The starting design was a 64-residue helical minibinder modelled against a glutathione transferase from a flowering plant (Mesangiospermae), with its third helix at the centre of the interface.

The target sequence was: MVLKVFGKAFSSCTASVLSCIEEIGLEYELLPVDLTTGEHKRPPHIHRNPFGQIPALQDGDLILFESRVINRYLVRKYGKGTDLLREESLVDSVAVDQWMEVESQHFNGPISTLVFQHLLLPVFFGGSTDEKVVAAEAEKLGKVLDVYEAKLSKTKFLAGDFYSLADLHHLSYGHYLITSTPHGSLFHFRPHVKAWWDVISSRPASKKVLAGLSLSS

The starting binder sequence was: GLEEFLRELKEHMRRAMDPDAPNTPTTDELRAILKKYGQPESLVFIVEWPLSFPKSRVNSFINS

Here is the predicted structure of the unmutated complex.
Amino acid sequence: MVLKVFGKAFSSCTASVLSCIEEIGLEYELLPVDLTTGEHKRPPHIHRNPFGQIPALQDGDLILFESRVINRYLVRKYGKGTDLLREESLVDSVAVDQWMEVESQHFNGPISTLVFQHLLLPVFFGGSTDEKVVAAEAEKLGKVLDVYEAKLSKTKFLAGDFYSLADLHHLSYGHYLITSTPHGSLFHFRPHVKAWWDVISSRPASKKVLAGLSLSS
Amino acid sequence: GLEEFLRELKEHMRRAMDPDAPNTPTTDELRAILKKYGQPESLVFIVEWPLSFPKSRVNSFINS
Repeated sequence: MVLKVFGKAFSSCTASVLSCIEEIGLEYELLPVDLTTGEHKRPPHIHRNPFGQIPALQDGDLILFESRVINRYLVRKYGKGTDLLREESLVDSVAVDQWMEVESQHFNGPISTLVFQHLLLPVFFGGSTDEKVVAAEAEKLGKVLDVYEAKLSKTKFLAGDFYSLADLHHLSYGHYLITSTPHGSLFHFRPHVKAWWDVISSRPASKKVLAGLSLSS
Repeated sequence: GLEEFLRELKEHMRRAMDPDAPNTPTTDELRAILKKYGQPESLVFIVEWPLSFPKSRVNSFINS
């Protein structure tokens, strides 16, 4: 049985699942969900993801939603050789869990808001970003990245001296922020964050998936 | 003009985000809007991308 990913390659959350699949080296089928028609909000997709969002994963009879949970599942079931969760070491695995939680609770909010604000401008000529929202969220993201800078001055990756899902979950929004907004300097001007980003984004699996996260082509 | 174009786009997006809308929008309808206002077909992708975000964020934009 081939894994089925319901989503779109340009979706940040779908791309996160594809990044995990590529790190493990799994075969998969990407089944497009047409957002322009609202396919994601109706059956059968609403039965795969009850919040009407993408992605969803089907592995035989199992259907999962929430990209971060999907990636834990994929690593646990298929990812023995990649060790992206470090589950043989309690201390390492708790560090992975901790920095995955930091991503979801502190990093995702500000970065997704900035990306959303800046991607609307090209679509809706004459539409403007809310400059106060953009400034506030850029400041929030900067403070999160100050915490990352301090951590990454001590370890090569967020959870330790090993690559993990804690790092992988930053790829999609980080890529969009750097390539599609004026806020890339938030990463560039923090030397350990920049070094970390260069390493995680240059992994073969990362490059393959991030190539599909372009608004121009 | 631009206001009319944006109004039609936002209505399409509203229908796409609403599972209870009386008529399901089609991609052909979106292409017709783009053609009507002289916009390139490549904008289908640009309109589709925001629809991947949570409903509350998309609706806040649509209703602004």

From the binder's third helix, Glu48 formed a salt bridge with target Lys8, while Phe45, Trp49 and Pro50 lay against a nonpolar target surface that included Phe10, Phe116, Leu119, Leu120 and Leu215. Binder Phe53 and the fourth helix gathered around target Phe116. The first two helices and their connecting loop met the target between Asp34 and Arg42, and at Phe124 and Phe125.

All structures and binding effects described here were computed, not measured in a laboratory. Each round applied one or more changes to the best binder so far, termed the current lead.

The first round changed Leu9, which rested against target Phe124 from the first helix, to Trp. Predicted engagement of the target waned sharply. The variant could not be placed with confidence, so its contacts were unknown, although an indole ring may have been too large for the space that leucine occupied.

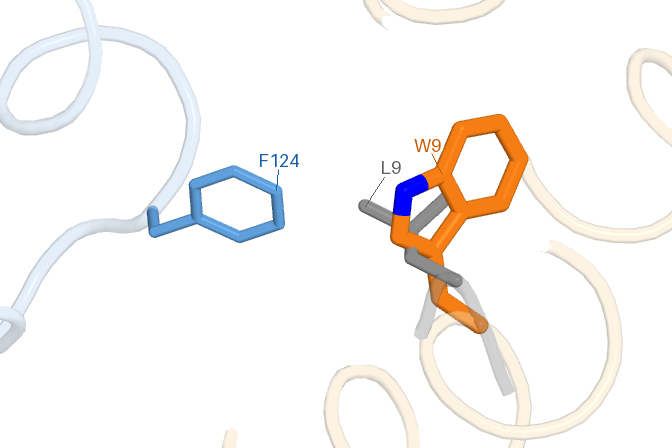
Leu9 to Trp is shown near target Phe124, with the variant laid onto the earlier design's pose, the old side chain gray, the new one orange and the target blue. Dashes in these pictures mark polar contacts in a single prediction; the discussion ignores those that don't recur across predictions.

The second round changed both Leu6 and Glu48 to Arg. Leu6 had touched target Phe124, and Glu48, besides pairing with target Lys8, had contacted the target's Phe10, Leu35 and Thr36 and hydrogen-bonded to the Leu35 backbone. When the arginines were introduced, the modelled complex was far weaker. No reliable binding mode emerged. A positive charge facing Lys8 and a charge at a nonpolar contact were both plausible causes.

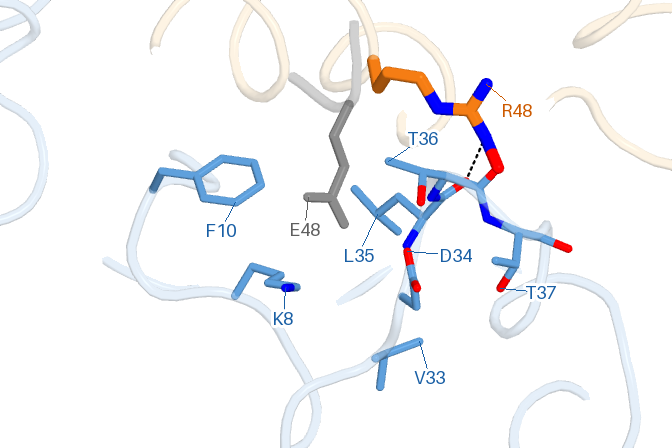
Glu48 to Arg is shown with target Lys8, Phe10 and the stretch from Val33 to Thr37.

In the third round, Phe53, a loop residue lying against target Phe116, became Ile. What followed was a steep decline in predicted binding. The binder's position became uncertain. Since isoleucine is also nonpolar, the loss suggested that the reach or flat shape of the ring mattered here.

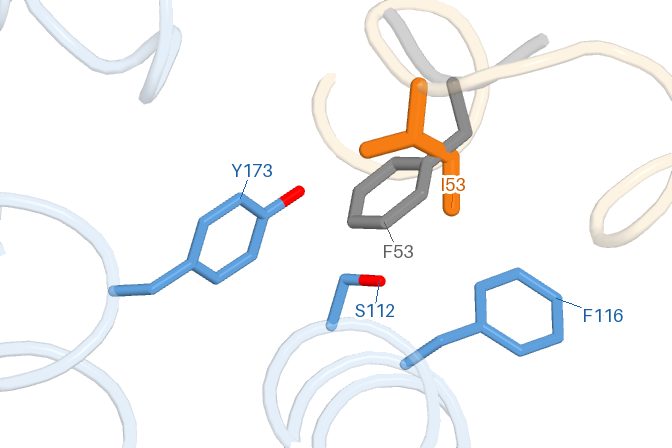
Phe53 to Ile is shown with target Ser112, Phe116 and Tyr173.

The fourth round changed Leu2, a first-helix residue in contact with target Phe125, to Met. With methionine in place, we saw looser binding in the prediction. There was no dependable pose, and thus no contacts to explain why so conservative a change was unfavorable.

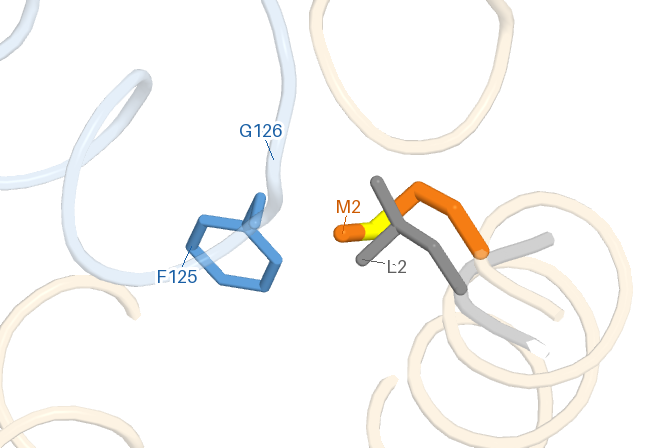
Leu2 to Met is shown with target Phe125 and Gly126.

The fifth round changed Phe45 to His and Pro50 to Ile, both in the third helix. Phe45 had lain against target Phe10, Ser214 and Leu215, and Pro50 against target Leu120. Relative to the current lead, still the starting design, the variant was predicted to bind far better, and it became the new lead. Ile50 spanned target Phe116, Leu119 and Leu120, whereas His45 only grazed target Leu215 and Ser217. Binder Ile46 moved from target Val123 to Leu119, which binder Phe53 also reached, and binder Leu43 met target Pro122 as binder Leu9 left Phe124. Fuller nonpolar packing and the removal of a helical proline offered a likely explanation, but neither change was tested alone.

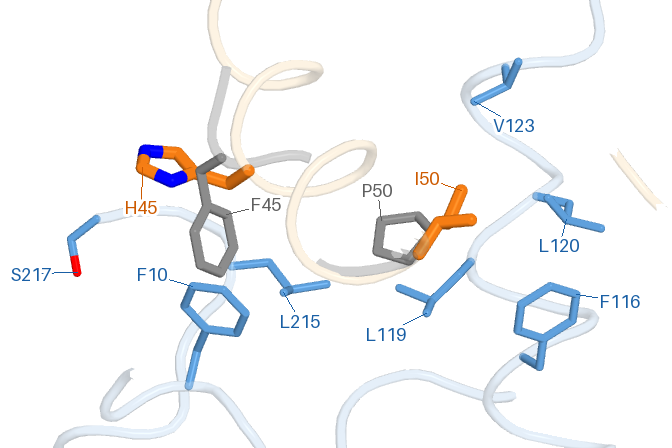
Pro50 to Ile and Phe45 to His are shown with target residues including Phe10, Phe116, Leu119, Leu120 and Leu215.

The sixth round combined Glu48 to Asn with Trp49 to Leu. Glu48 had held the salt bridge to target Lys8, and Trp49 had sat among target Phe10, Val115, Leu119, Tyr176 and Leu215. The pair was classed as strongly affinity-reducing in the prediction. No trustworthy complex was obtained. Neutral, shorter asparagine could not have kept the salt bridge, although the smaller side chain at position 49 may also have contributed.

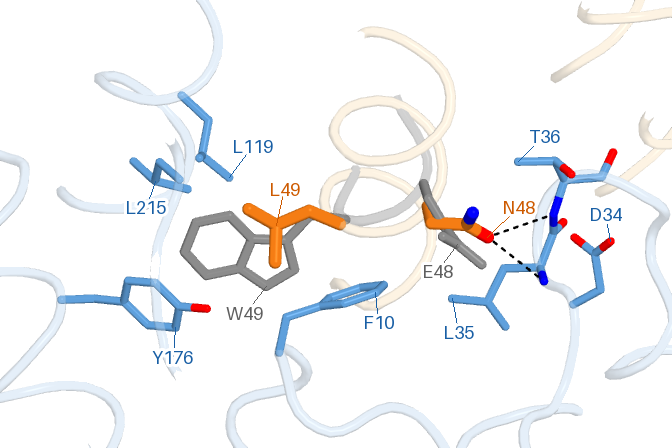
Glu48 to Asn and Trp49 to Leu are shown with target residues including Phe10, Leu35, Leu119 and Tyr176.

The seventh round changed Trp49, in that same nonpolar pocket, to Val, and Leu51 to Arg. Leu51 had touched target Leu35 and made a backbone hydrogen bond to target His40. Computed engagement fell away markedly, leaving no credible pose. Valine may have underfilled the pocket, or arginine may have been poorly suited to the surface of Leu35.

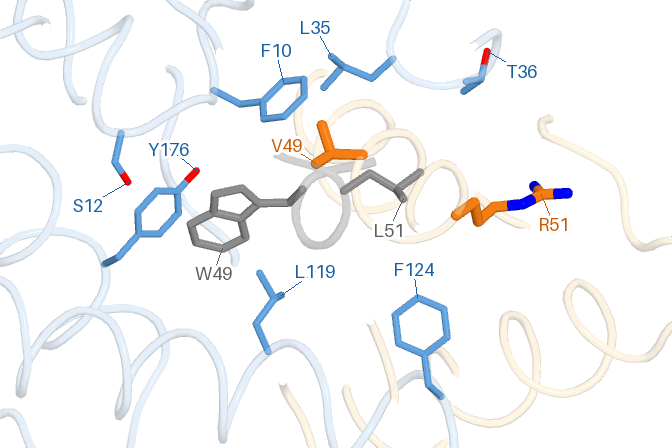
Trp49 to Val and Leu51 to Arg are shown with target residues including Phe10, Leu35, Leu119 and Tyr176.

The eighth round changed Phe5 to Val and Phe53 to Gln. Phe5 had only brushed target Val123 from the first helix, while Phe53 had rested on target Phe116 and Leu119. When both were introduced, the predicted complex was much weaker. Val5 made no consistent contact, and Gln53 stayed against Phe116 and hydrogen-bonded to target Tyr173. Binder Trp49 gained contact with Phe116, but binder positions 46, 50 and 53 all lost Leu119, and binder Arg57 lost its bond to the target Ser112 backbone. The new polar bond apparently did not repay the lost packing, though removing Phe5 could also have disturbed the binder's fold.

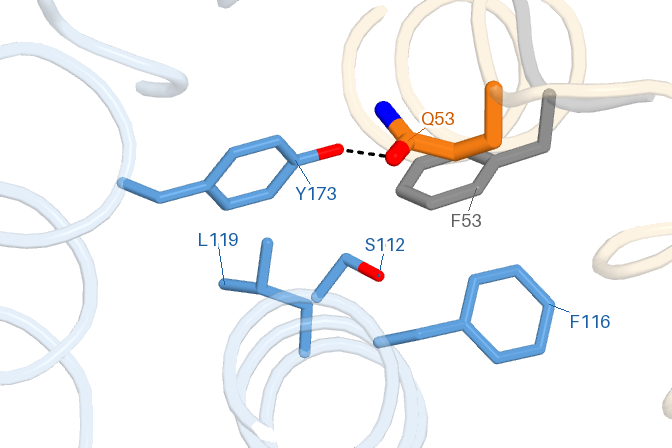
Phe53 to Gln is shown with target Ser112, Phe116, Leu119 and Tyr173.

The ninth round changed Glu48, the partner of target Lys8, to Phe, and Arg57 to Met. From the fourth helix, Arg57 had hydrogen-bonded to target Ser112 and Thr113 and leaned on Phe116. Introducing the pair gave a large decline in computed binding. The complex could not be modelled with confidence. Both replacements removed polar groups that had bonded to the target, and either loss might have been responsible.

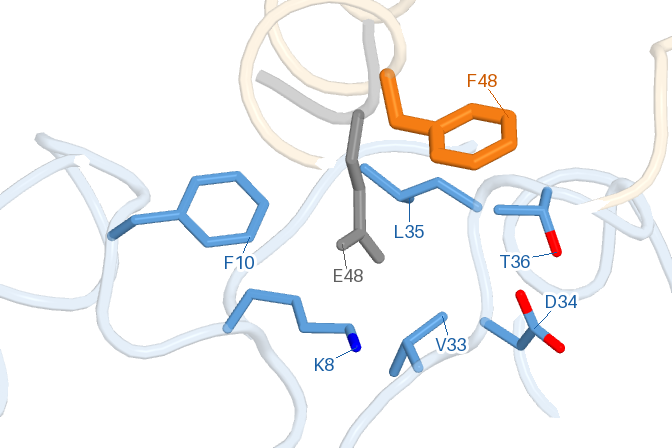
Glu48 to Phe is shown with target Lys8, Phe10 and the stretch from Val33 to Thr36.

In the tenth round, Lys55, a fourth-helix residue with no persistent target contact, became Asp. With this change we saw tighter predicted binding, and the variant became the current lead. Asp55 formed a salt bridge with target Lys41, so the charge reversal probably turned an unfavorable neighbor into a partner. Binder Gln39 and Arg57 also gained packing against target Phe125 and Thr113, respectively. Hydrogen bonds from the binder Leu51 backbone to target His40, and from Arg57 to the target Ser112 backbone, were lost.

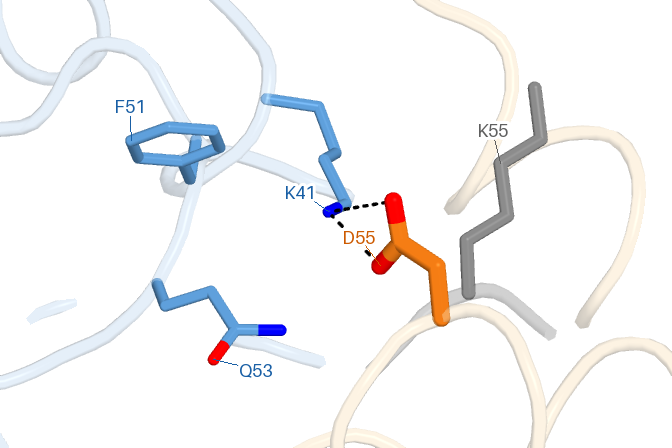
Lys55 to Asp is shown with target Lys41, Phe51 and Gln53.

The eleventh round changed Leu30, which met target Thr36 from the second helix, to Gln. Relative to the current lead, the variant was expected to bind about equally well, and it was not retained. Gln30 only skimmed Thr36, and hydrogen bonds from binder His12, Asp18 and Thr27 to target Thr36, Arg42 and Asp34, respectively, disappeared. This part of the interface seemed to tolerate some loosening.

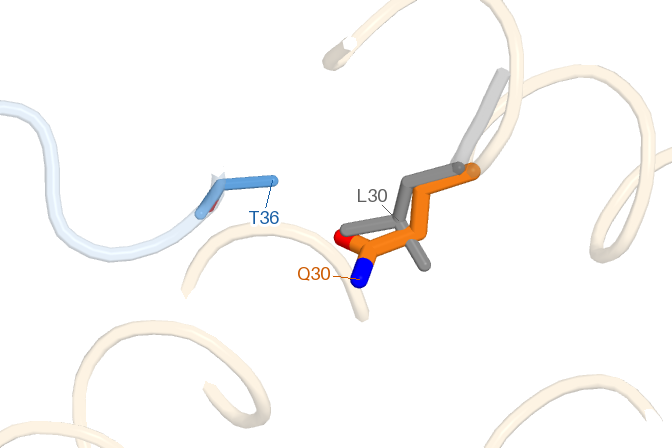
Leu30 to Gln is shown with target Thr36.

The twelfth round changed Ala21, a loop residue in slight contact with target Arg42, to Ser, and Leu51, which lay on target Leu35, to Lys. The pair was predicted to be affinity-reducing. Ser21 made no lasting contact, and Lys51 still touched Leu35. Binder Arg57 gained packing against target Ser112, but binder His12 and Thr27 lost their hydrogen bonds to the target. Because similar bonds had been lost harmlessly in the previous round, a charge beside nonpolar Leu35 seemed the likelier cause. This agreed with the Arg51 variant, though neither substitution was isolated.

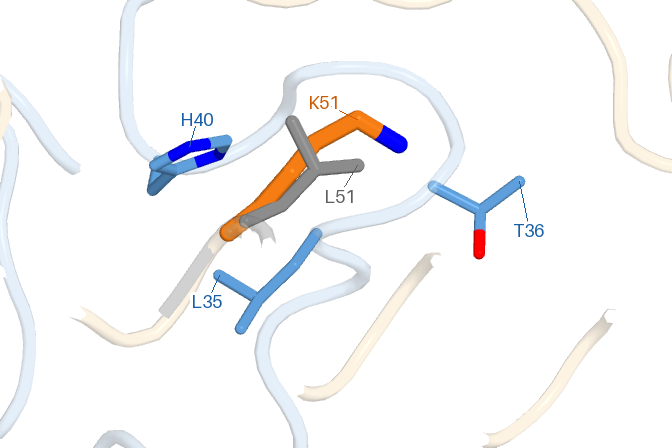
Leu51 to Lys is shown with target Leu35, Thr36 and His40.

The thirteenth round changed Leu2 to Phe and Arg15 to Met in the first helix. By then Leu2 only grazed target Val123, and Arg15 bonded through its backbone to target Arg42. Modelled engagement persisted essentially unchanged, and the current lead was kept. Phe2 settled against target Phe124 and Phe125, while Met15 preserved the backbone bond. The added aromatic contact brought no evident benefit.

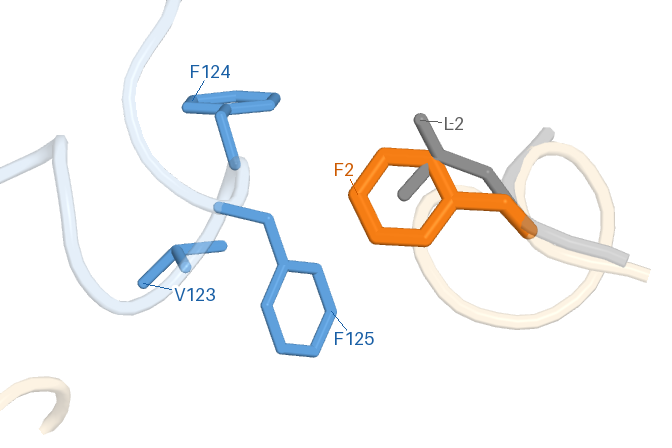
Leu2 to Phe is shown with target Val123, Phe124 and Phe125.

The fourteenth round changed Thr27 to Val and Trp49 to Phe. Thr27 had hydrogen-bonded to target Asp34 and Thr36 from the second helix, and Trp49 had contacted target Phe10, Leu119, Tyr176 and Leu215. When both were introduced, the predicted complex was about as tight as before, and neither was carried forward. Val27, lacking a hydroxyl, kept only glancing contacts, whereas Phe49 reached the same partners as tryptophan. The pocket therefore appeared not to require the full indole.

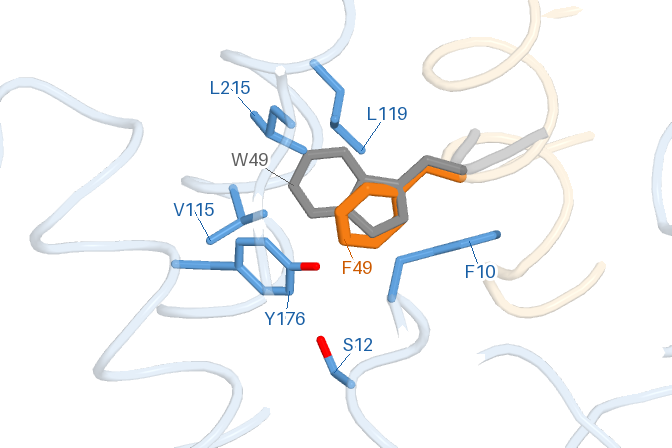
Trp49 to Phe is shown with target residues including Phe10, Leu119, Tyr176 and Leu215.

The fifteenth round changed Arg15, with its backbone bond to target Arg42, to His. This gave no appreciable shift in predicted binding, and the current lead stood. His15 kept the bond, as methionine had, presumably because a main-chain interaction depended little on the side chain.

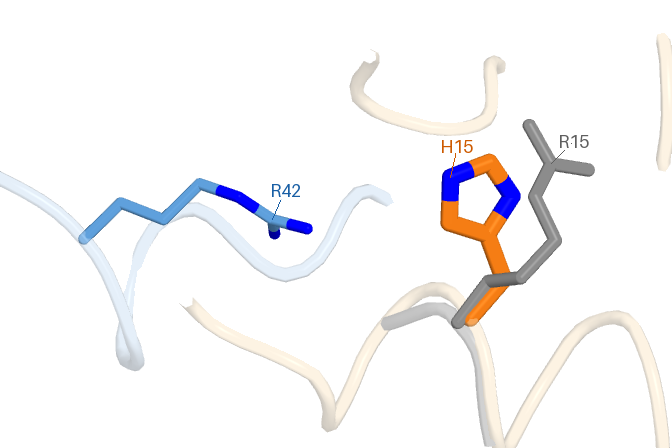
Arg15 to His is shown with target Arg42.

The sixteenth round changed Thr24 to Pro and Trp49 to Ile. Thr24, in a loop, had lightly touched target Thr37 and Arg42, and Trp49 still lay among target Phe10, Leu119, Tyr176 and Leu215. With the pair introduced, we saw tighter computed binding, and both changes were kept. Pro24 rested against Arg42, and Ile49 retained the pocket contacts except Tyr176. Binder His45 now pressed against Leu215 and hydrogen-bonded to the target Ser214 backbone, while binder Gln39 left target Phe125. Proline may have stiffened the loop, and isoleucine may have let His45 approach more closely, but their contributions could not be separated.

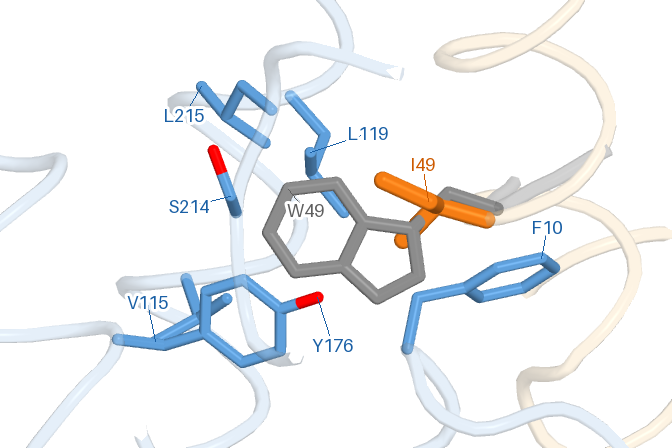
Trp49 to Ile is shown with target Phe10, Val115, Leu119, Tyr176, Ser214 and Leu215.

This variant was the best of the series, carrying Thr24 to Pro, Phe45 to His, Trp49 to Ile, Pro50 to Ile and Lys55 to Asp. It was predicted to bind far better than the starting design, with a confidently modelled interface.

Its sequence was: GLEEFLRELKEHMRRAMDPDAPNPPTTDELRAILKKYGQPESLVHIVEIILSFPDSRVNSFINS

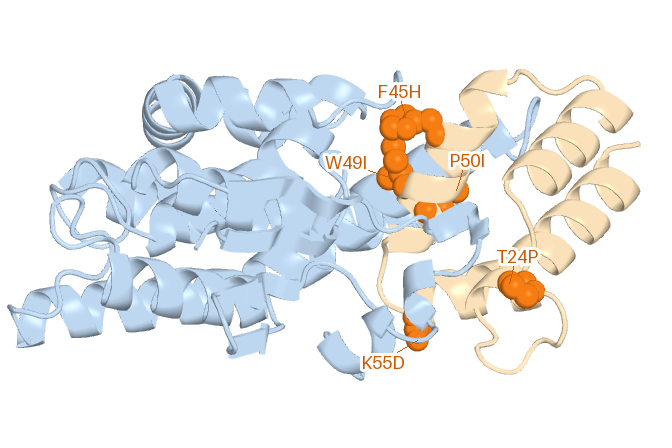
The whole final complex is shown with the target pale blue, the binder pale orange and the side chains that differ from the start as orange spheres.

Overall, the predictions favored a binder that covered the target's Phe10, Phe116, Leu119, Leu120 and Leu215 with well-fitted nonpolar side chains. On the binder, this meant Ile50 together with His45, Phe at position 53, and a substantial hydrophobic residue at 49, where Trp and Phe served and Ile did best in the company of Pro24. Around this core, the favored designs matched the target's polar groups, with binder Glu48 facing Lys8, binder Asp55 facing Lys41, and binder Arg57 bonding to Ser112 and Thr113. They also kept binder Leu51 against target Leu35.

The predictions argued against Trp at binder position 9, Met at 2 and loss of the ring at 53. On the weaker evidence of paired changes, they also disfavored replacing Glu48 or Arg57 and placing a positive charge at 6 or 51. Binder positions 15, 27 and 30 tolerated the substitutions tried, but offered no predicted gain.